Nanobody mutations against a PKD domain-containing protein

The target is a PKD domain-containing protein from Haloterrigena salifodinae.

Target sequence: MFTAYSGSVSDPTTGTVITNATVEVDDPMEGALWTVEYEINDSRNRTYEIEHYMIINGTPEYRWATTLDPDENTVSERIGVPSSEQEAERHQLRIVRNETGADPTVVDSVNVTVRAE

Starting nanobody, numbered sequentially along its chain: QVQLQESGGGLVQAGGSLRLSCAASGRTDRIHAMGWFRQAPGKEREFVAAVVWRTGSTYYADSVKGRFTISRDNAKNTVFLQMNSLKPEDTAVYYCAGGRSSQEPYEPERYNYWGKGTQVTVSS

In silico complex, binder last:
């Protein structure tokens, strides 16, 4: 019996930036690949980044961030599949807008889950 | 749209010290990590040190740990590499790099912007 994995992505919280999101598991040894499609209105005074959080015991824990390029429309990254001791790995991707003179704002987000079947 | 300019390279005797600087200009708000890499003639470019902008976390190659220190100037978009106890094996062109991602800052593929390099030569 092979261990199978599946991925799911929540609807974007606002949909103002995230136009689509997916997660695929082709080869579990290489993990799962999430992809976020986005549209941003970037400028010298306004930038966007995607922040990656891992959900540990219900609490988001920051892992890393990537600046979104307005000349691109997708960003992707690999995450692990659940270990034999876990039913799922849960992640949250947050789109953060930074504006000069203001605090960063989370403007959109999705949850990404990879489950052992 | 990001330019990186290294300075501080030169010739130094073994056991000596050098301090490299990397000044970033342009859209530096897009940088989440900055690092130093080096390449000796006939060898692959190798990781030296990196700093993650948001957390301040630092990473070092085993070959330089304890001898090199990466730091940043909070008032300027400048990163430094303090190189102490230099060895002839440290002879290389040193490159500053800036990345839009802070993931795996020891991997050169994570970096989007590269300086032109500065030569460091350590004589015995």
């Amino acid at each position: 019996m092979f261990t199978a994995y599946s991925g799911s992505v929540s609807d974007p919280t606002t949909g103002t930036v995230i136009t689509n999101a997916t997660v695929e598991v082709d080869d579990p040894m290489e993990g799962a690949l999430w992809t976020v499609e986005y549209e941003i209105n970037d400028s010298r005074n306004r930038t966007y980044e995607i922040e990656h959080y891992m959900i540990i015991n219900g609490t988001p824990e920051y892992r890393w961030a990537t600046t979104l390029d307005p000349d691109e429309n997708t960003v992707s990254e690999r995450i692990g599949v659940p270990s034999s001791e876990q039913e799922a790995e849960r992640h949250q991707l947050r789109i953060v807008r930074n504006e000069t003179g203001a605090d960063p704002t989370v403007v959109d987000s999705v949850n990404v889950t990879v489950r052992a079947e | 749209q990001v330019q990186l300019q290294e300075s501080g390279g030169g010739l130094v005797q073994a056991g000596g010290s050098l301090r490299l600087s990397c000044a970033a200009s342009g859209r530096t708000d897009r940088i989440h990590a900055m690092g130093w890499f080096r390449q000796a003639p006939g060898k692959e470019r190798e990781f030296v040190a990196a700093v993650v902008w948001r957390t301040g976390s630092t990473y070092y190659a085993d070959s330089v740990k304890g001898r090199f220190t990466i730091s940043r100037d909070n008032a300027k978009n400048t990163v430094f590499l303090q190189m102490n106890s230099l060895k002839p094996e440290d002879t290389a062109v040193y490159y500053c790099a800036g990345g839009r991602s802070s993931q795996e800052p020891y991997e050169p593929e994570r970096y989007n912007y590269w300086g032109k390099g500065t030569q460091v030569t350590v004589s015995s």

All structures here, and every verdict on whether a mutation strengthens, weakens or maintains binding, come from computation rather than measurement.

Mutant 1. R54F gives a large predicted loss. In the baseline, CDR2 residue Arg54 forms a salt bridge with the target's Glu51 and packs against its Tyr62. The mutant has no reliable pose. Phenylalanine could in principle pack against a tyrosine but cannot pair with a carboxylate, so the missing charge is a likely cause.

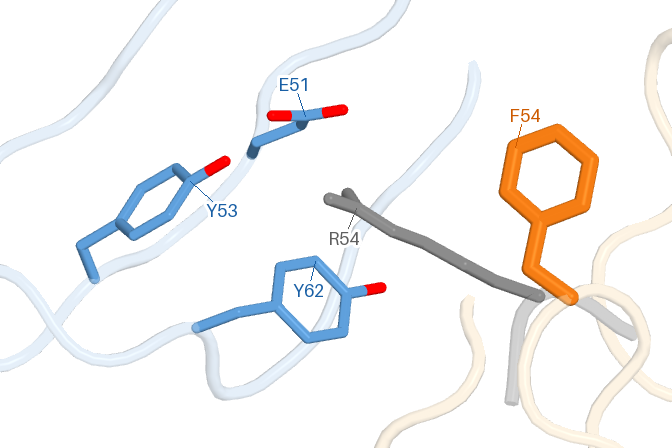
R54F overlaid on the baseline pose near Glu51, Tyr53 and Tyr62, with the old side chain gray, the new one orange and target residues blue. Only one of the repeated predictions is pictured each time, with dashes for its possible hydrogen bonds; the text follows the consensus of the predictions, so the two can differ.

Mutant 2. S102R is a large predicted loss. Ser102 in CDR3 hydrogen-bonds to the main chain of target Ala65, including a backbone-to-backbone bond. With arginine, the nanobody cannot be placed confidently. Such close backbone pairing may leave little room for a long side chain.

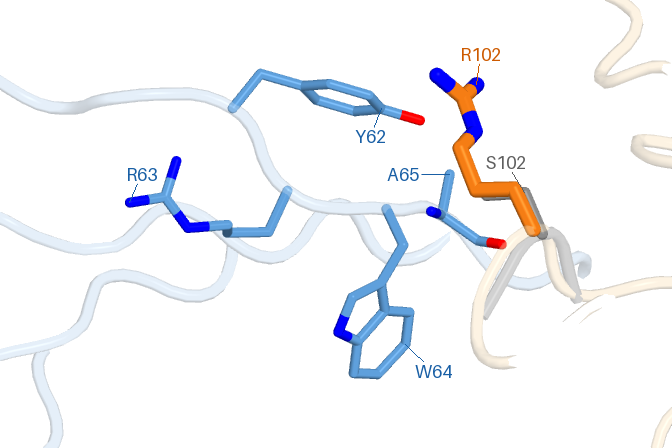
S102R overlaid on the baseline pose, with target residues Tyr62 to Ala65.

Mutant 3. H32G and T55W together bring a large predicted loss. His32 in CDR1 hydrogen-bonds to target Glu49 and Thr67 and rests against the strand from Ala65 to Thr67, while Thr55 in CDR2 lies against target Tyr62. No dependable pose remains. Glycine removes a well-connected side chain and tryptophan adds bulk, but their effects cannot be separated here.

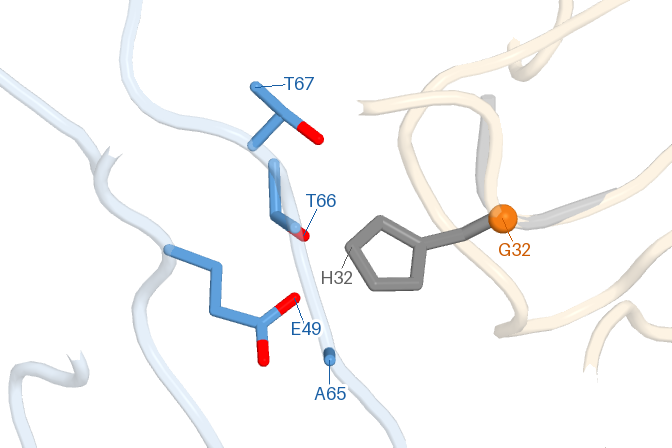
H32G overlaid on the baseline pose, with target Glu49, Ala65, Thr66 and Thr67.

Mutant 4. R27L leaves predicted binding essentially unchanged. Arg27 in CDR1 only grazes target Asp42, Ser43 and Thr47. Leucine makes no lasting contact, while the nanobody's His32 gains packing against target Glu49. Position 27 seems to contribute little in this baseline, which keeps its arginine.

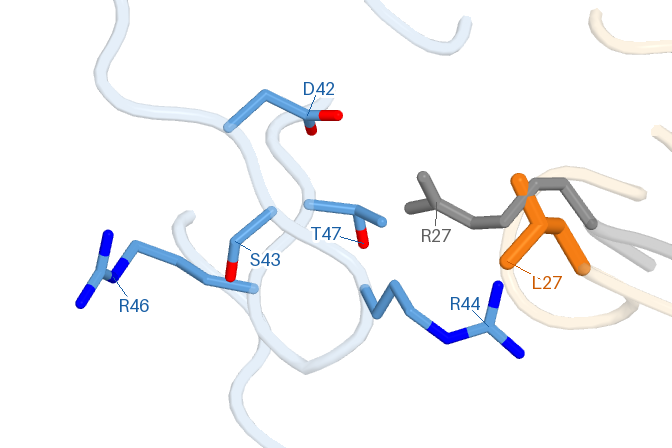
R27L beside target Asp42, Ser43, Arg44, Arg46 and Thr47.

Mutant 5. With S101M, the predicted loss is large. Ser101 in CDR3 hydrogen-bonds to target Thr66 and packs against it, and the methionine version has no trustworthy pose. Methionine is longer and lacks the hydroxyl, so either crowding or the missing hydrogen bond could be responsible.

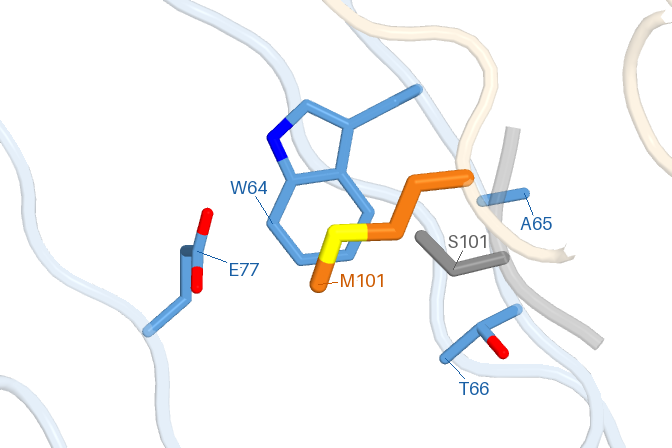
S101M with target Trp64, Ala65, Thr66 and Glu77.

Mutant 6. Combining D29Q with S102T produces a large predicted loss. Asp29 in CDR1 merely brushes target Thr47, whereas Ser102 bonds to the backbone of target Ala65. The modelled complex becomes uncertain. Threonine keeps a hydroxyl, but its extra methyl might disturb the backbone pairing; neither mutation is tested alone.

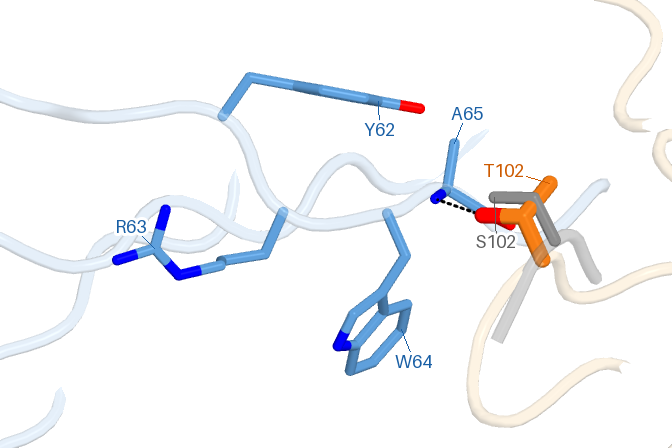
S102T with target residues Tyr62 to Ala65.

Mutant 7. R54L causes a large predicted loss. Leucine cannot reproduce the salt bridge from Arg54 to target Glu51, and no convincing pose emerges. An aliphatic side chain fares as poorly as the aromatic one, suggesting that hydrophobic packing on target Tyr62 is not enough.

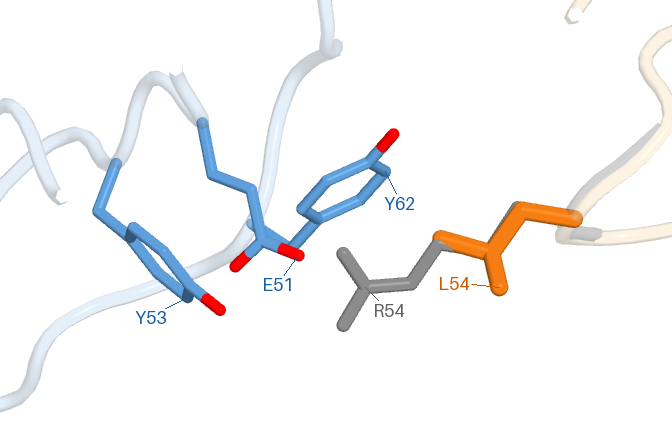
R54L overlaid on the baseline pose, with target Glu51, Tyr53 and Tyr62.

Mutant 8. Q103R yields a large predicted gain. Gln103 in CDR3 simply packs against target Trp64 and Glu77. Arginine keeps the Trp64 contact, forms a salt bridge with Glu77 and hydrogen-bonds to the backbone of target Arg78. Its reach and charge appear to suit a site where an aromatic ring lies near an acid. Q103R joins the baseline.

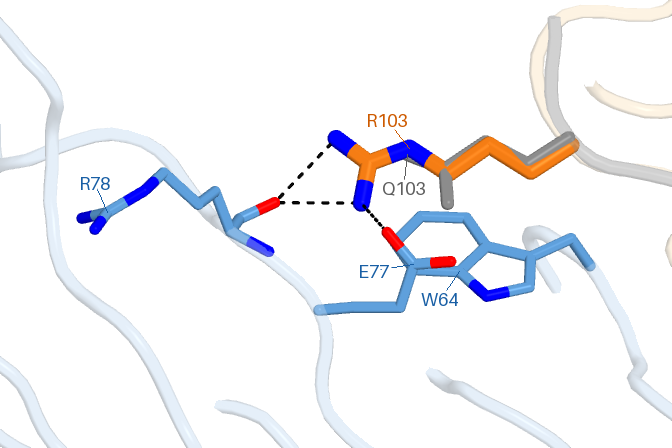
Q103R with target Trp64, Glu77 and Arg78.

Mutant 9. For R54K with S102R, the result is a large predicted loss. In the current baseline, Arg54 hydrogen-bonds to target Tyr53 as well as contacting Glu51 and Tyr62, and Ser102 still pairs with target Ala65. The mutant's placement is unreliable. S102R was already damaging alone, so whether lysine can serve at position 54 stays open.

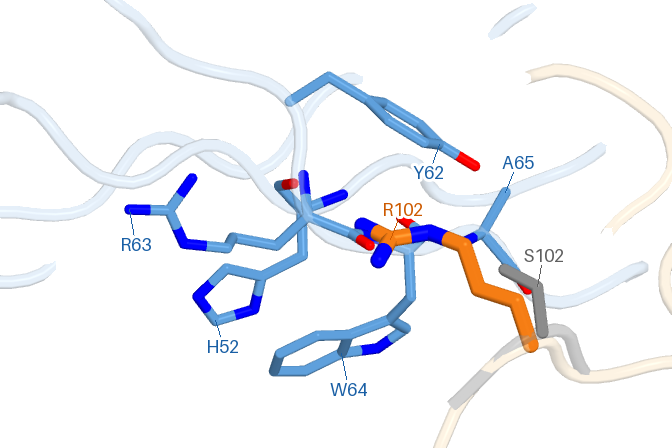
S102R overlaid on the baseline pose, with target His52 and Tyr62 to Ala65.

Mutant 10. D29L makes no appreciable difference to predicted binding. Asp29 packs against target Thr47 in this baseline and leucine does likewise, while the nanobody's His32 picks up packing on target Glu49. The Thr47 contact apparently does not depend on charge. The mutation is not carried forward.

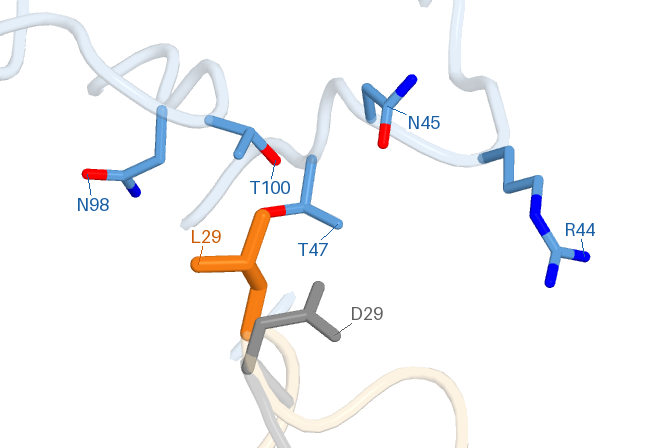
D29L with target Arg44, Asn45, Thr47, Asn98 and Thr100.

Mutant 11. H32K delivers a predicted gain. His32 hydrogen-bonds to target Glu49 and Thr67. Lysine makes a salt bridge with Glu49 and packs against it, staying in touch with Ala65 and Thr67 but giving up the Thr67 hydrogen bond and the Thr66 contact. A full positive charge probably complements Glu49 better than a mostly neutral histidine does. The baseline now carries H32K and Q103R.

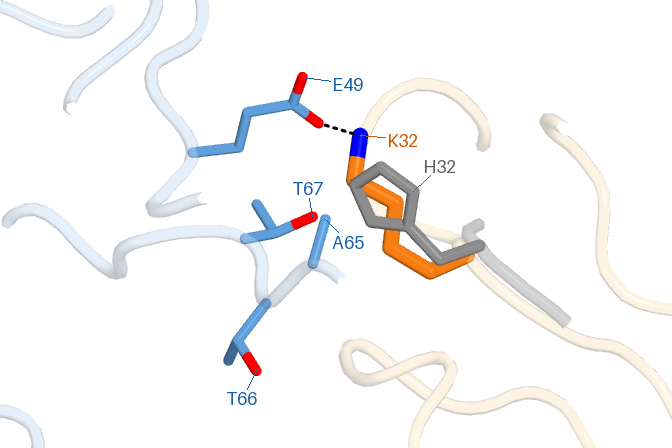
H32K with target Glu49, Ala65, Thr66 and Thr67.

Mutant 12. D29M and R100E jointly give a predicted gain. Met29 packs on target Thr47 as aspartate did. In CDR3, Glu100 keeps the backbone-to-backbone bond and packing with target Thr67, but loses arginine's additional bond to that backbone and its salt bridge with target Asp69. Elsewhere, hydrogen bonds appear from the nanobody's Arg30 to the target's Leu68 backbone, from Lys32 to Thr67 and from Arg54 to Tyr53. These may outweigh the lost contacts, though neither mutation can be credited individually. Both enter the baseline.

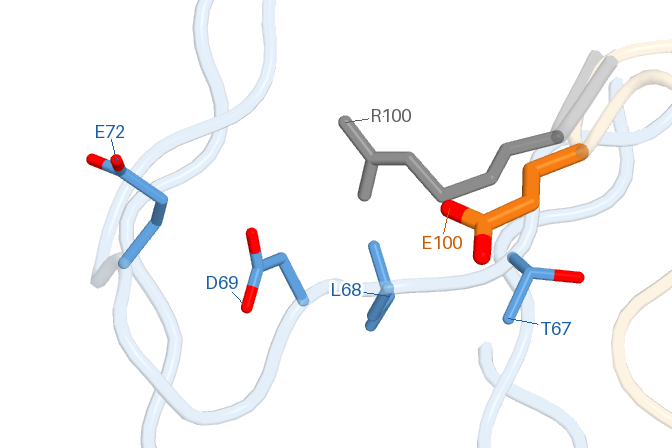
R100E with target Thr67, Leu68, Asp69 and Glu72.

Mutant 13. Pairing R54F with S102W leads to a large predicted loss. Aromatic rings replace both the arginine that engages target Glu51, Tyr53 and Tyr62 and the serine that bonds to target Ala65, and no credible pose is found. R54F alone was harmful earlier, so this says little about tryptophan itself.

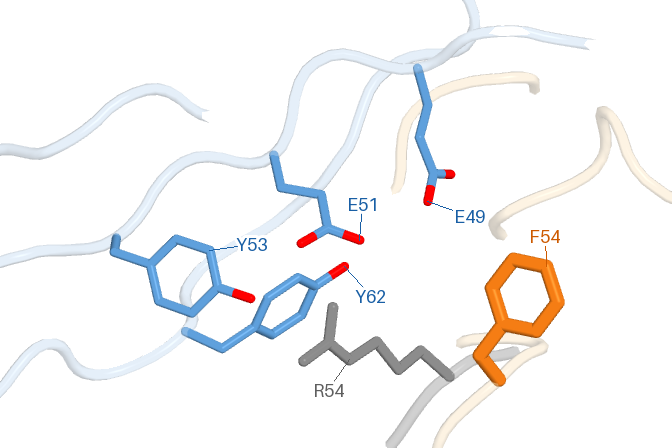
R54F overlaid on the baseline pose, with target Glu49, Glu51, Tyr53 and Tyr62.

Mutant 14. E100F results in a predicted loss. Phenylalanine preserves glutamate's backbone bond and packing with target Thr67. However, the nanobody's Arg30 in CDR1 loses its salt bridge with target Asp42 and its hydrogen bond to the Leu68 backbone. The effect therefore looks indirect, perhaps because the ring unsettles Arg30.

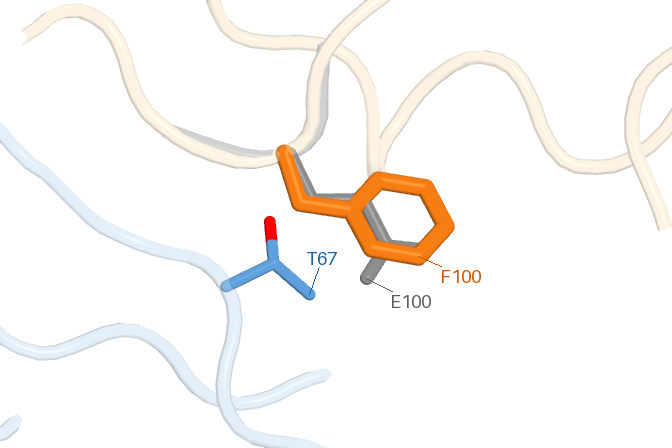
E100F beside target Thr67.

Mutant 15. S101A incurs a large predicted loss. Alanine still packs against target Thr66, but the hydrogen bond made by Ser101 is gone. Crowding is an unlikely explanation for a smaller residue, so this result and S101M both point to the hydroxyl as the feature that matters.

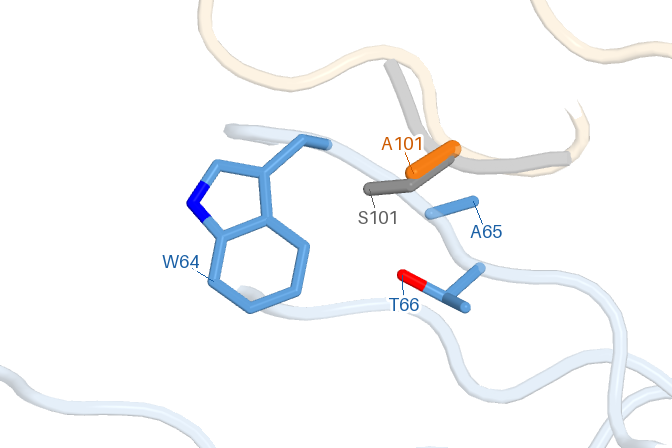
S101A with target Trp64, Ala65 and Thr66.

Mutant 16. From K32G comes a predicted loss. Lys32 forms a salt bridge with target Glu49, hydrogen-bonds to Thr67 and packs on Glu49 and Ala65, while glycine holds no steady contact. The order of lysine over histidine, with glycine behind lysine too, fits a need to reach Glu49, preferably with a charge.

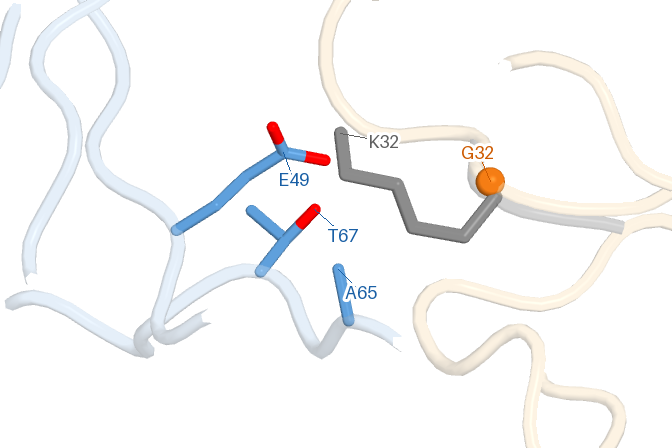
K32G with target Glu49, Ala65 and Thr67.

Mutant 17. S102K shows a large predicted loss. With lysine in place of the serine that bonds to the backbone of target Ala65, the pose is again uncertain. As with arginine, the cause could be length, positive charge or the absent hydroxyl.

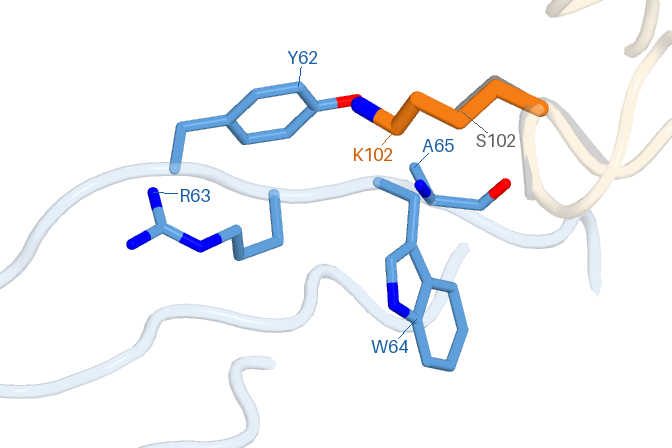
S102K overlaid on the baseline pose, with target residues Tyr62 to Ala65.

The best design overall is mutant 12, carrying D29M, H32K, R100E and Q103R. It represents a large predicted gain over the start and has a confidently modelled interface.

Final sequence: QVQLQESGGGLVQAGGSLRLSCAASGRTMRIKAMGWFRQAPGKEREFVAAVVWRTGSTYYADSVKGRFTISRDNAKNTVFLQMNSLKPEDTAVYYCAGGESSREPYEPERYNYWGKGTQVTVSS

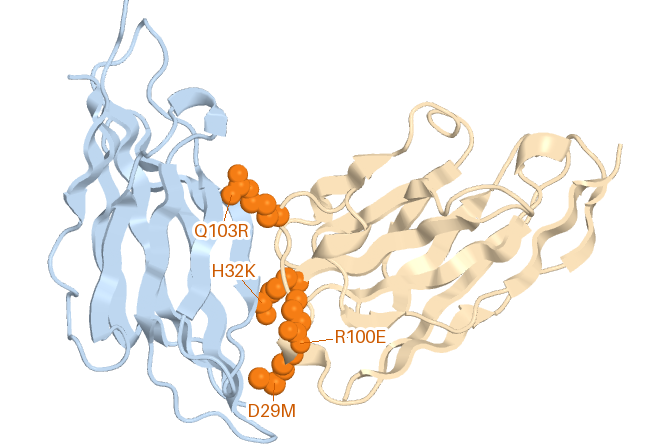
The final complex, with the target pale blue, the nanobody pale orange and the side chains that differ from the start as orange spheres.

The predictions favor a binder that pairs its backbone with the target's Ala65 to Thr67 strand and offers positive side chains to the surrounding acids. On the nanobody, that means Lys32 for target Glu49, Arg54 for Glu51 and the nearby tyrosines, and Arg103 for Glu77 and Trp64. The nanobody's Arg110 also pairs with target Glu77, and its Arg30 with Asp42, though neither is mutated here. Along the strand, the predictions favor serine at binder positions 101 and 102, hydrogen-bonded to target Thr66 and Ala65 respectively.

Positive charge is not favored everywhere: binder position 100 accepts glutamate, at least alongside Met29, while keeping its backbone bond to target Thr67. Binder positions 27 and 29 look more tolerant, although in the final model Arg27 forms a salt bridge with target Asp42 and contacts Ser43 and Arg44. The predictions argue against hydrophobic replacements for Arg54, glycine at 32, phenylalanine at 100, removing the hydroxyl at 101 and long basic side chains at 102.